# Mutational analysis of a minibinder against a viral TUDOR domain-containing protein

The binder covers a mixed surface of its target: polar and nonpolar loops, including an exposed phenylalanine and a proline, flanked by a strand that carries a pair of arginines. The target is the hypervirulence associated protein TUDOR domain-containing protein, from viruses. All structures and binding effects described here come from computation; none has been measured in an experiment.

Target sequence: MRLHKGDRVRWQNTHGLWIKGRVLERVPPGSDPNELAAPYLAAGTHRRNAPFGRSRGLGPRILVEVEGPGPRSLPVIVVRRVSSVSFG

Starting design: MLEGMSPEELRAYKEMKRVGRLVRKAIRKYKKEGLSDEEIAQEIESPPKDLSKIPAGKLTQRVRLSDKFDFLIKVYWFRPGKVIVEIKFVER

This is the structural model for those sequences.
């Protein structure tokens, strides 16, 4: 599966809720997702709940923006493994 | 059946127990895969939920991830019947 910036994706979280988001960046193996997210955080357009883990032993990953909980909430950046998401 | 719980609270309690089992199972799986604590948090932590309404109640369960970190599973319930689950990655 090839994902590009702007693609819509979805996945089920650990307790079965469907989460939807939009790809912000690809995270190649060996890249630090915290560094890739930093420009978005510095611009004040996005937020993050906690620092991301570095890619070790994982396949390719993506940064995904997920709508915040309320109308004035900034979207949240999360990291997903490409293998854990579907188009949509 | 637990005595004294409304139907809404009982549903939230059952959901908290179900989510707790799933989170513990996922932690074991990801540790076997060699993921770090922060990587496991990425897989399990859920985004914050919109709580624009005042919930009727909240239940909390703490699940150990490691010596340094836990997950807090929070289950909010409303009248009528909605249940919202939040899983938060926290340092101990």

In the starting model, helix 1 of the binder lies near the target's His15. Its Val19 and Leu22 rest against that residue, Arg18 hydrogen-bonds to its backbone, and Glu33 forms a salt bridge with the target's Arg81. On helix 2, Glu43 pairs with the target's Arg80 and Arg81, Gln42 contacts Phe52, and Glu39 reaches Gly53 and the backbone of Arg56. Asp50, in the following loop, sits against the target's Pro69, while Val85 and Ile87 on strand 3 add contacts to His15. This design is the first template.

## R18E/E45N

The R18E/E45N variant, mutated in helix 1 and in the loop after helix 2, is predicted to bind far worse, and the template is kept. In the template, Arg18 hydrogen-bonds to the backbone of the target's His15, and Glu45 only grazes Asn49. The model finds no reliable placement for the variant, so its new contacts cannot be read. Reversing the charge at position 18 may contribute, but the two mutations are not separated.

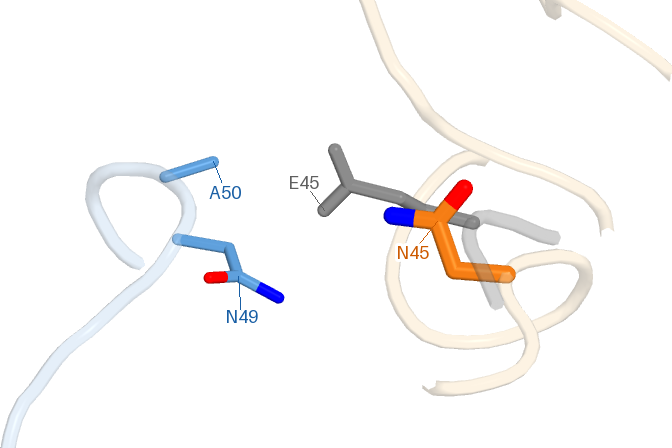
Close-up of E45N near the target's Asn49 and Ala50, with the old side chain in gray, the new one in orange and the target's residues in blue. Throughout, dashed lines are the polar contacts of just the one model drawn; the text follows the consensus of the predictions, so the two can differ.

## E43K

The single mutation E43K, on helix 2, is computed to be strongly unfavorable, and the template stands. Glu43 forms a salt bridge with the target's Arg80 and Arg81. Lysine puts a positive charge opposite two others, and the likely repulsion fits the loss of a dependable binding pose.

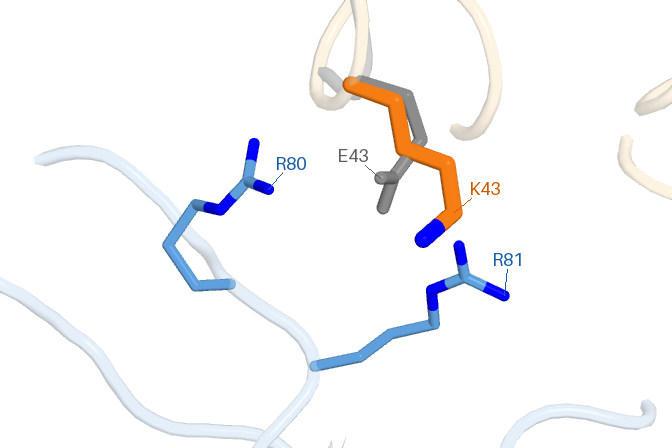
Close-up of E43K, laid onto the earlier design's pose, beside the target's Arg80 and Arg81.

## A26Y

A26Y, on helix 1, is expected to hurt binding severely; the template is unchanged. Ala26 makes only slight contact with the target's Thr14. Tyrosine is much bulkier, and a plausible reading is that it does not fit in the space alanine leaves, since the model no longer docks the variant with confidence.

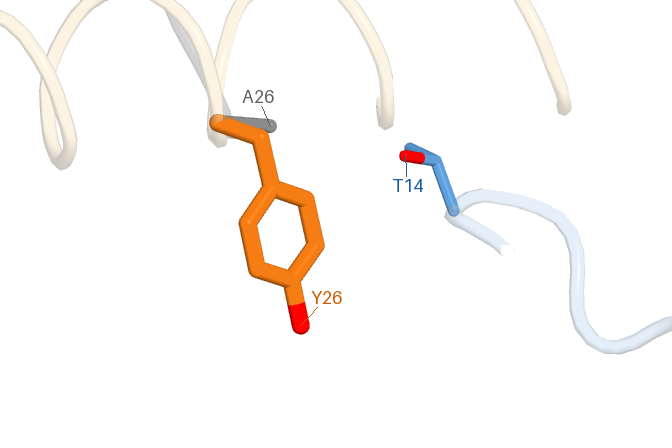
Close-up of A26Y, laid onto the earlier design's pose, near the target's Thr14.

## S46D/V85I

With S46D in the loop after helix 2 and V85I on strand 3, the modelled interface improves, and this variant becomes the template. Ser46 only skims the target's Asn13 and His15, whereas Asp46 hydrogen-bonds to both. Ile85 keeps the contact that Val85 makes with His15. Pro48 of the binder also gains contact with the target's Val76, while Arg18 loses its hydrogen bond to the His15 backbone. The new polar contacts probably help, though the pair was tested only together.

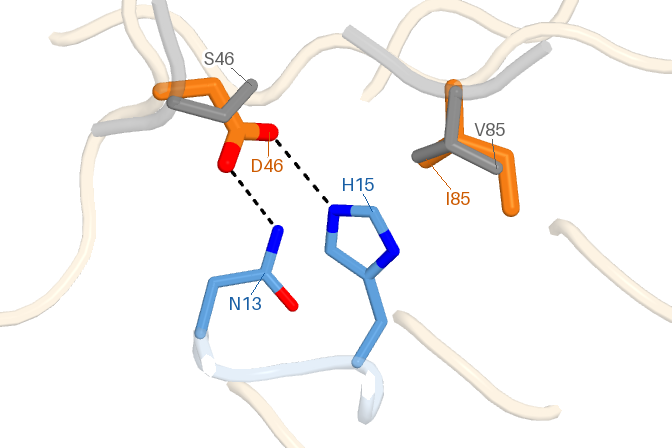
Close-up of S46D and V85I with the target's Asn13 and His15.

## E33Y/E39P/I44F

The triple variant E33Y/E39P/I44F is strongly disfavored by the calculation, so the template carries on. Glu33 pairs with the target's Arg81. Glu39 hydrogen-bonds to Ser55 and its backbone and touches Leu58, and Ile44 lightly meets Thr14. No trustworthy pose emerges for the variant. Proline tends to disrupt helices, which may matter at position 39 in helix 2, but the three effects cannot be told apart.

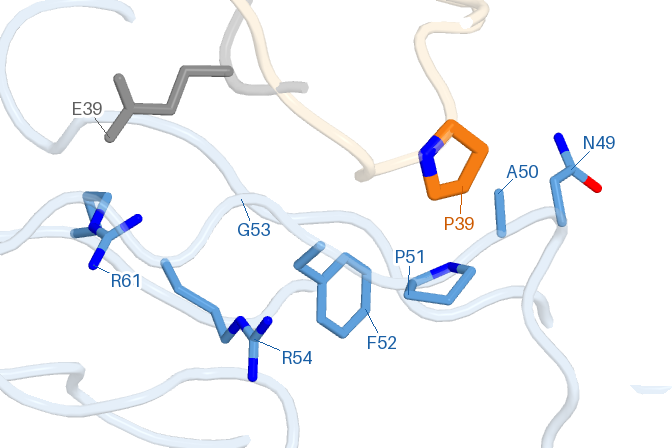
Close-up of E39P, laid onto the earlier design's pose, with target residues including Gly53, Arg54 and Arg61.

## E43L

E43L is predicted to diminish binding greatly, and the template remains. The salt bridge from Glu43 to the target's Arg80 and Arg81 disappears; Leu43 has only faint contact with those arginines and Thr14. A nonpolar side chain cannot answer their charge, which likely accounts for much of the loss.

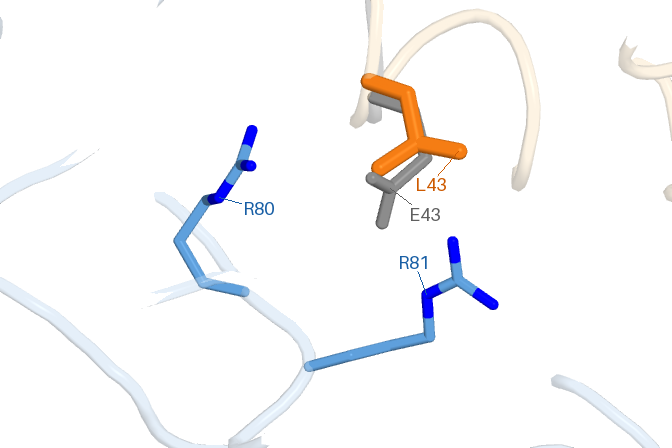
Close-up of E43L beside the target's Arg80 and Arg81.

## E45M

E45M, in the loop after helix 2, is expected to help, and the variant becomes the new template. Glu45 scarcely meets the target's Asn49, while Met45 settles against both Asn49 and Ala50. Gln42 of the binder also gains a hydrogen bond to the backbone of the target's Val79. The longer, uncharged methionine seems better suited to this patch beside an alanine.

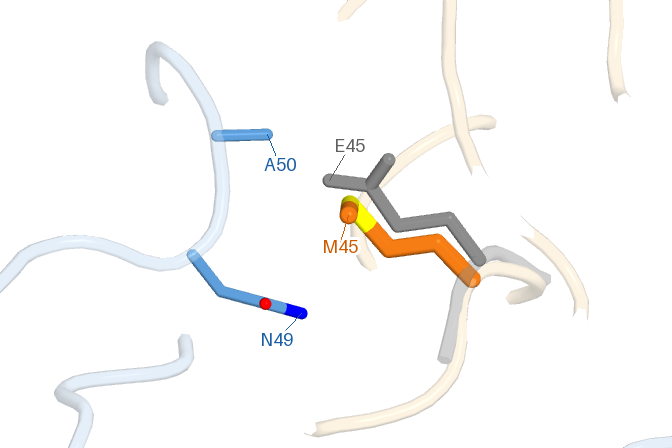
Close-up of E45M near the target's Asn49 and Ala50.

## R18V/Q42E/P48K

The variant R18V/Q42E/P48K is computed to be unfavorable, and the template is retained. Val18 loses the light touch that Arg18 has on the target's His15. Glu42 keeps the contacts of Gln42 with Phe52 and the Val79 backbone. Lys48 stays against Pro69 but gives up Val76. Swapping proline for a charged lysine beside a valine may cost something, though the mutations are not tested apart.

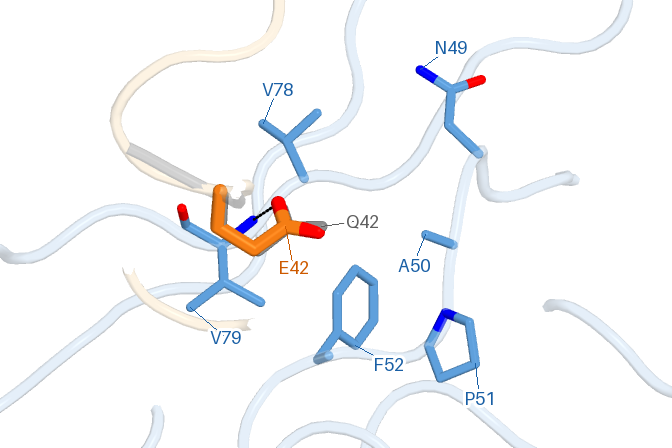
Close-up of Q42E with target residues including Phe52 and Val79.

## E43D/D50N

For E43D/D50N, the modelled interface deteriorates sharply, and the template is not replaced. Asp43 no longer pairs with the target's Arg80 and Arg81; it turns up against Asn13 and hydrogen-bonds to Thr14 and its backbone. Asn50 loses contact with Pro69. Elsewhere in the binder, Gln42 leaves Phe52, Met45 leaves Ala50, and Asp46 loses a backbone hydrogen bond to Asn49. Aspartate keeps the charge but is shorter, which may explain the missing salt bridge; the share due to D50N is unknown.

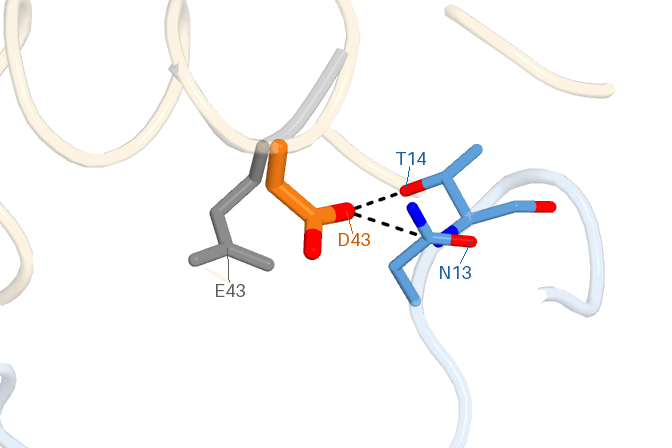
Close-up of E43D, with the old binder laid onto the new pose, near the target's Asn13 and Thr14.

## P7E

P7E, near the start of helix 1, is predicted to leave binding about the same, and the template is kept. Neither Pro7 nor Glu7 has a lasting contact with the target, which agrees with the flat result.

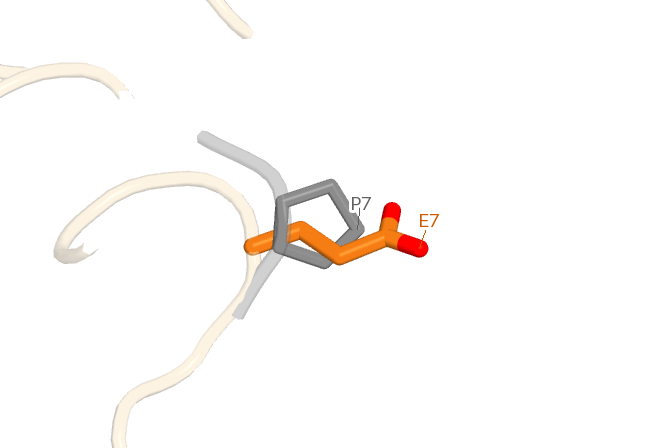
Close-up of P7E, with no target residue near enough to be drawn.

## K17R

K17R, also on helix 1, makes essentially no difference in the calculation, so the template does not change. Lys17 and Arg17 both stay clear of the target, and the mutation preserves the positive charge.

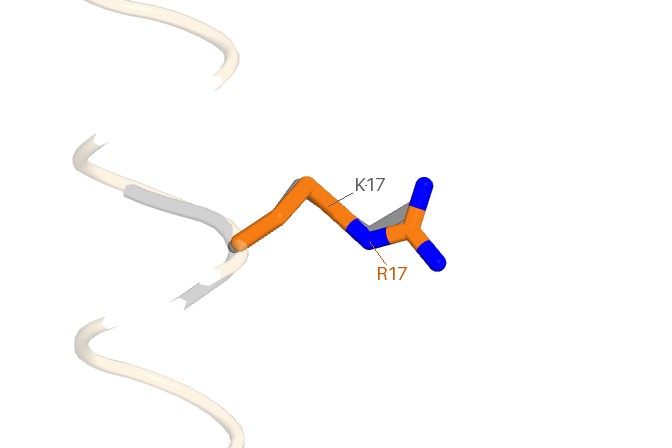
Close-up of K17R, with no target residue near enough to be drawn.

## E43N/D50V

E43N/D50V is expected to hurt binding badly, and the template holds. Asn43 is merely close to the target's Thr14, Arg80 and Arg81, without the salt bridge of Glu43. Val50 keeps the contact with Pro69. The binder's Pro48 and Phe89 gain contacts with Asn49 and Ala50, respectively, yet these do not rescue the variant. Loss of the negative charge at position 43 is the likelier cause, although D50V is not isolated.

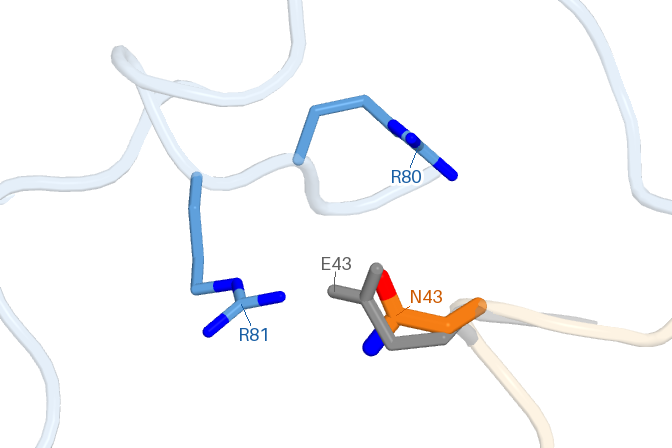
Close-up of E43N beside the target's Arg80 and Arg81.

## E39W/D46G

The calculation strongly disfavors E39W/D46G, and the template stays in place. Glu39 brushes a broad group of target residues, from Gly53 to Arg61, and Asp46 hydrogen-bonds to Asn13 and His15 as well as, through its backbone, to Asn49. The variant has no pose that can be relied on. Glycine has no side chain to replace the aspartate's hydrogen bonds, a probable part of the loss; the effect of tryptophan remains unresolved.

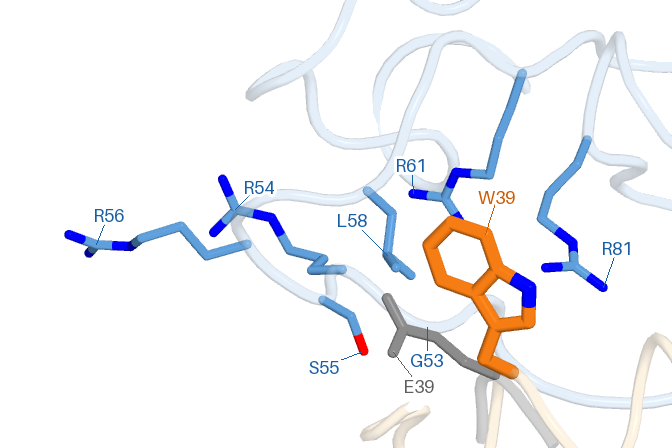
Close-up of E39W with target residues including Gly53, Arg56, Leu58 and Arg61.

## K49I/V63I/F69Y

The K49I/V63I/F69Y variant is predicted to boost binding, and it takes over as the template. Lys49, in the loop, lightly touches the target's Asn13, Leu17 and Pro69; Ile49 keeps only the touch on Pro69. Positions 63 and 69, on strands 1 and 2, have no steady target contact before or after. Other binder residues gain: Pro47 meets Ile19, Ile87 meets Thr14 and Phe89 meets Ala50, while Asp46 loses its backbone hydrogen bond to Asn49. These gains may underlie the improvement, but no single mutation can be credited.

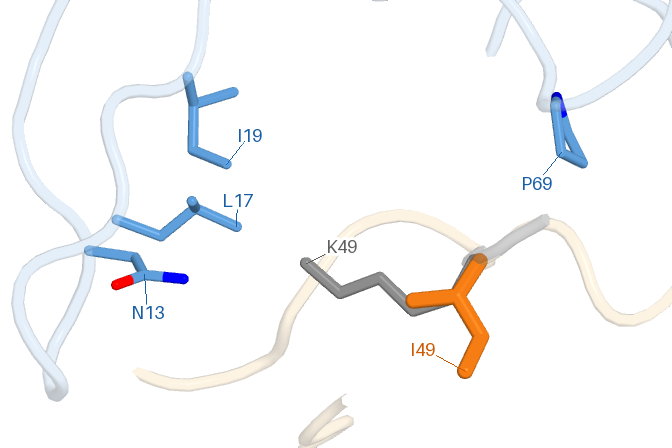
Close-up of K49I with the target's Asn13, Leu17, Ile19 and Pro69.

## E38L/Q42F/I87H

E38L/Q42F/I87H is computed to be highly unfavorable, and the template is kept. Glu38 lies against the target's Pro51 and Gly53, and Ile87 against Thr14 and His15. Gln42 contacts Phe52 and Val79, with hydrogen bonds to the Val79 backbone and, from its own backbone, to Arg80. The variant lacks a dependable pose. Phenylalanine cannot replace the side-chain hydrogen bond of Gln42, one possible factor among three mutations.

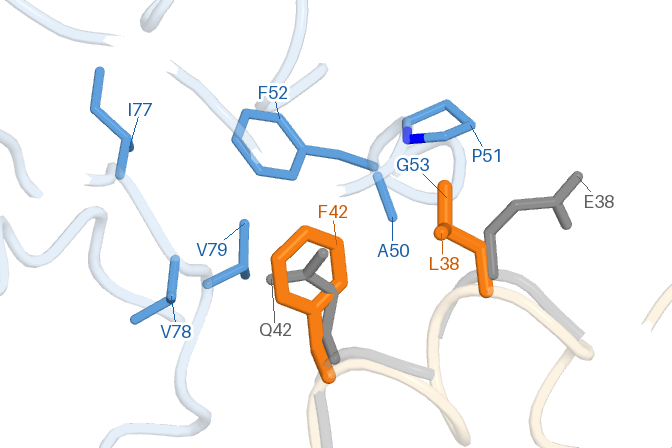
Close-up of Q42F and E38L, laid onto the earlier design's pose, with target residues including Pro51, Phe52 and Val79.

## S36W/Q42V/D46E

With S36W/Q42V/D46E, binding is predicted to fall steeply, and the template persists. Ser36 sits at the edge of the target's Gly53, Gln42 holds Phe52 and Val79, and Asp46 hydrogen-bonds to Asn13 and His15. The model again cannot place the variant securely. Valine lacks the polar group of Gln42, which may contribute, but the three changes are confounded.

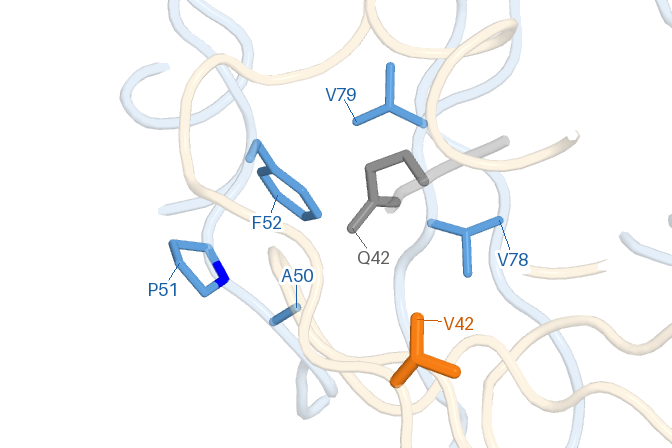
Close-up of Q42V, laid onto the earlier design's pose, with target residues including Phe52 and Val79.

## L35F/P47Q

L35F/P47Q is disfavored by the calculation, and the template is unchanged. Phe35 keeps the contact with the target's Leu58 and adds Arg81, but Glu33 loses its salt bridge to Arg81. Gln47 hydrogen-bonds to Asn49 and touches Val66 and Val76, giving up Ile19. Ile44 gains a backbone hydrogen bond to Thr14; Gln42 loses its own to Arg80, and Pro48 leaves Pro69. The lost salt bridge probably matters, but neither mutation is isolated.

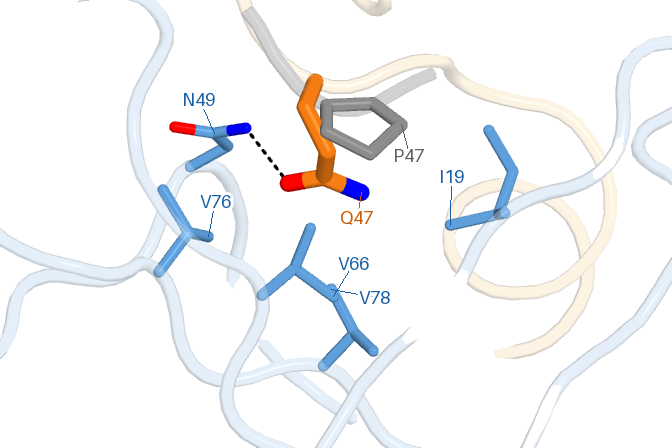
Close-up of P47Q with target residues including Ile19, Asn49, Val66 and Val76.

## Y30E/D50R/I87V

Y30E/D50R/I87V is expected to bind about as well as the template, which is retained. Glu30 stays marginal to the target's Arg81, as Tyr30 is, and Arg50 keeps the contact with Pro69. Val87 has a weaker hold on His15 and loses Thr14. Leu35 gains Arg81, and the backbone hydrogen bond to Arg80 passes from Gln42 to Glu43. Gains and losses appear to balance.

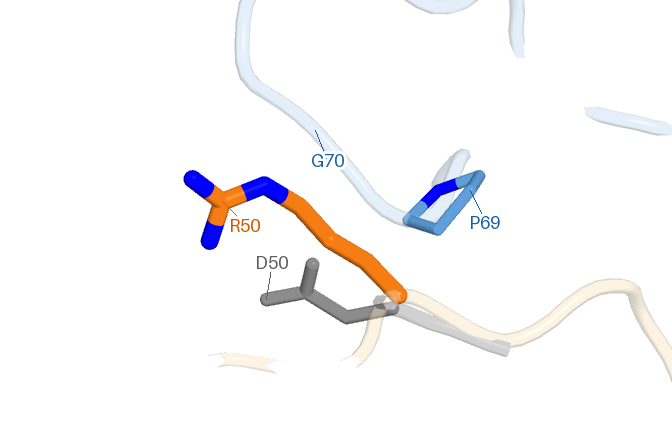
Close-up of D50R with the target's Pro69 and Gly70.

## L22K

L22K, on helix 1, is predicted to diminish binding, so the template remains. Leu22 lightly meets the target's Thr14 and His15; Lys22 sits more firmly against Thr14 but drops His15. The contacts do not clearly explain the loss.

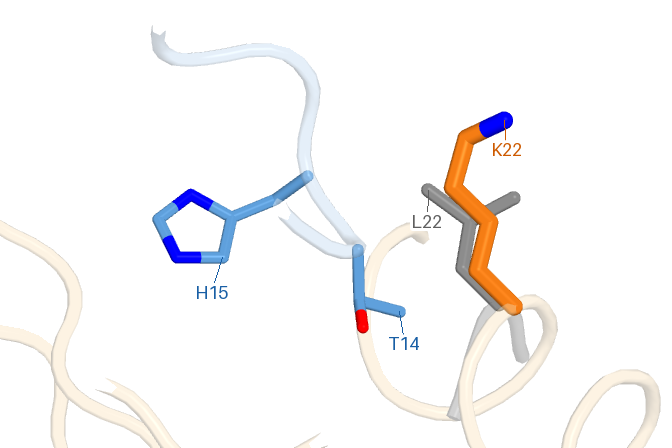
Close-up of L22K with the target's Thr14 and His15.

## The final design

The best design overall is the K49I/V63I/F69Y variant, which also carries S46D, V85I and E45M. It is predicted to bind far better than the starting design, with a confidently modelled interface.

Final design: MLEGMSPEELRAYKEMKRVGRLVRKAIRKYKKEGLSDEEIAQEIMDPPIDLSKIPAGKLTQRIRLSDKYDFLIKVYWFRPGKVIIEIKFVER

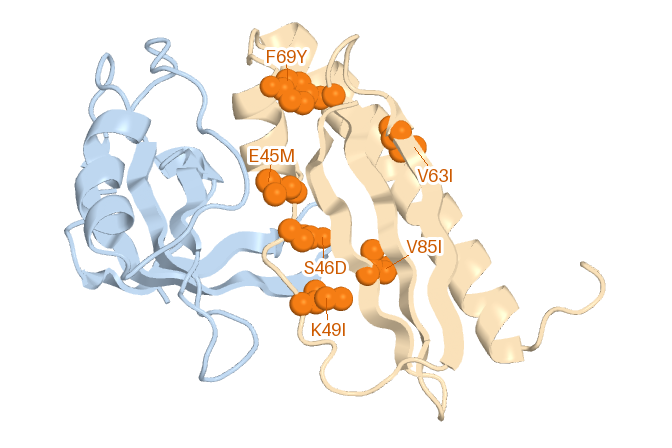
The whole final complex, with the target in pale blue, the binder in pale orange and the side chains that differ from the start as orange spheres.

## What this target wants from a binder

The predictions most clearly favor glutamate at position 43, facing the target's Arg80 and Arg81. Lysine and leucine each fail there alone; aspartate and asparagine also fail, though alongside changes at position 50. Glu33, which pairs with Arg81, looks worth keeping, on less direct evidence.

Beside the target's Asn49 and Ala50, methionine at position 45 is favored over glutamate by a single-mutation test. At position 46, aspartate is the best supported choice for reaching Asn13 and His15: it arrived with V85I, and the glycine and glutamate variants that lose ground carry other mutations too.

Gln42 seems well matched to Phe52 and the Val79 backbone, since every variant that replaces it is predicted to be worse, always in combination. Prolines at 47 and 48 suit the nonpolar patch around Ile19, Val66, Pro69 and Val76, with the same caveat.

On helix 1, the predictions advise against bulk at Ala26 and against lysine at position 22. Position 50 appears more tolerant, as arginine is accepted there within a neutral combination. Positions 7 and 17, away from the target, offer little leverage in the changes tried.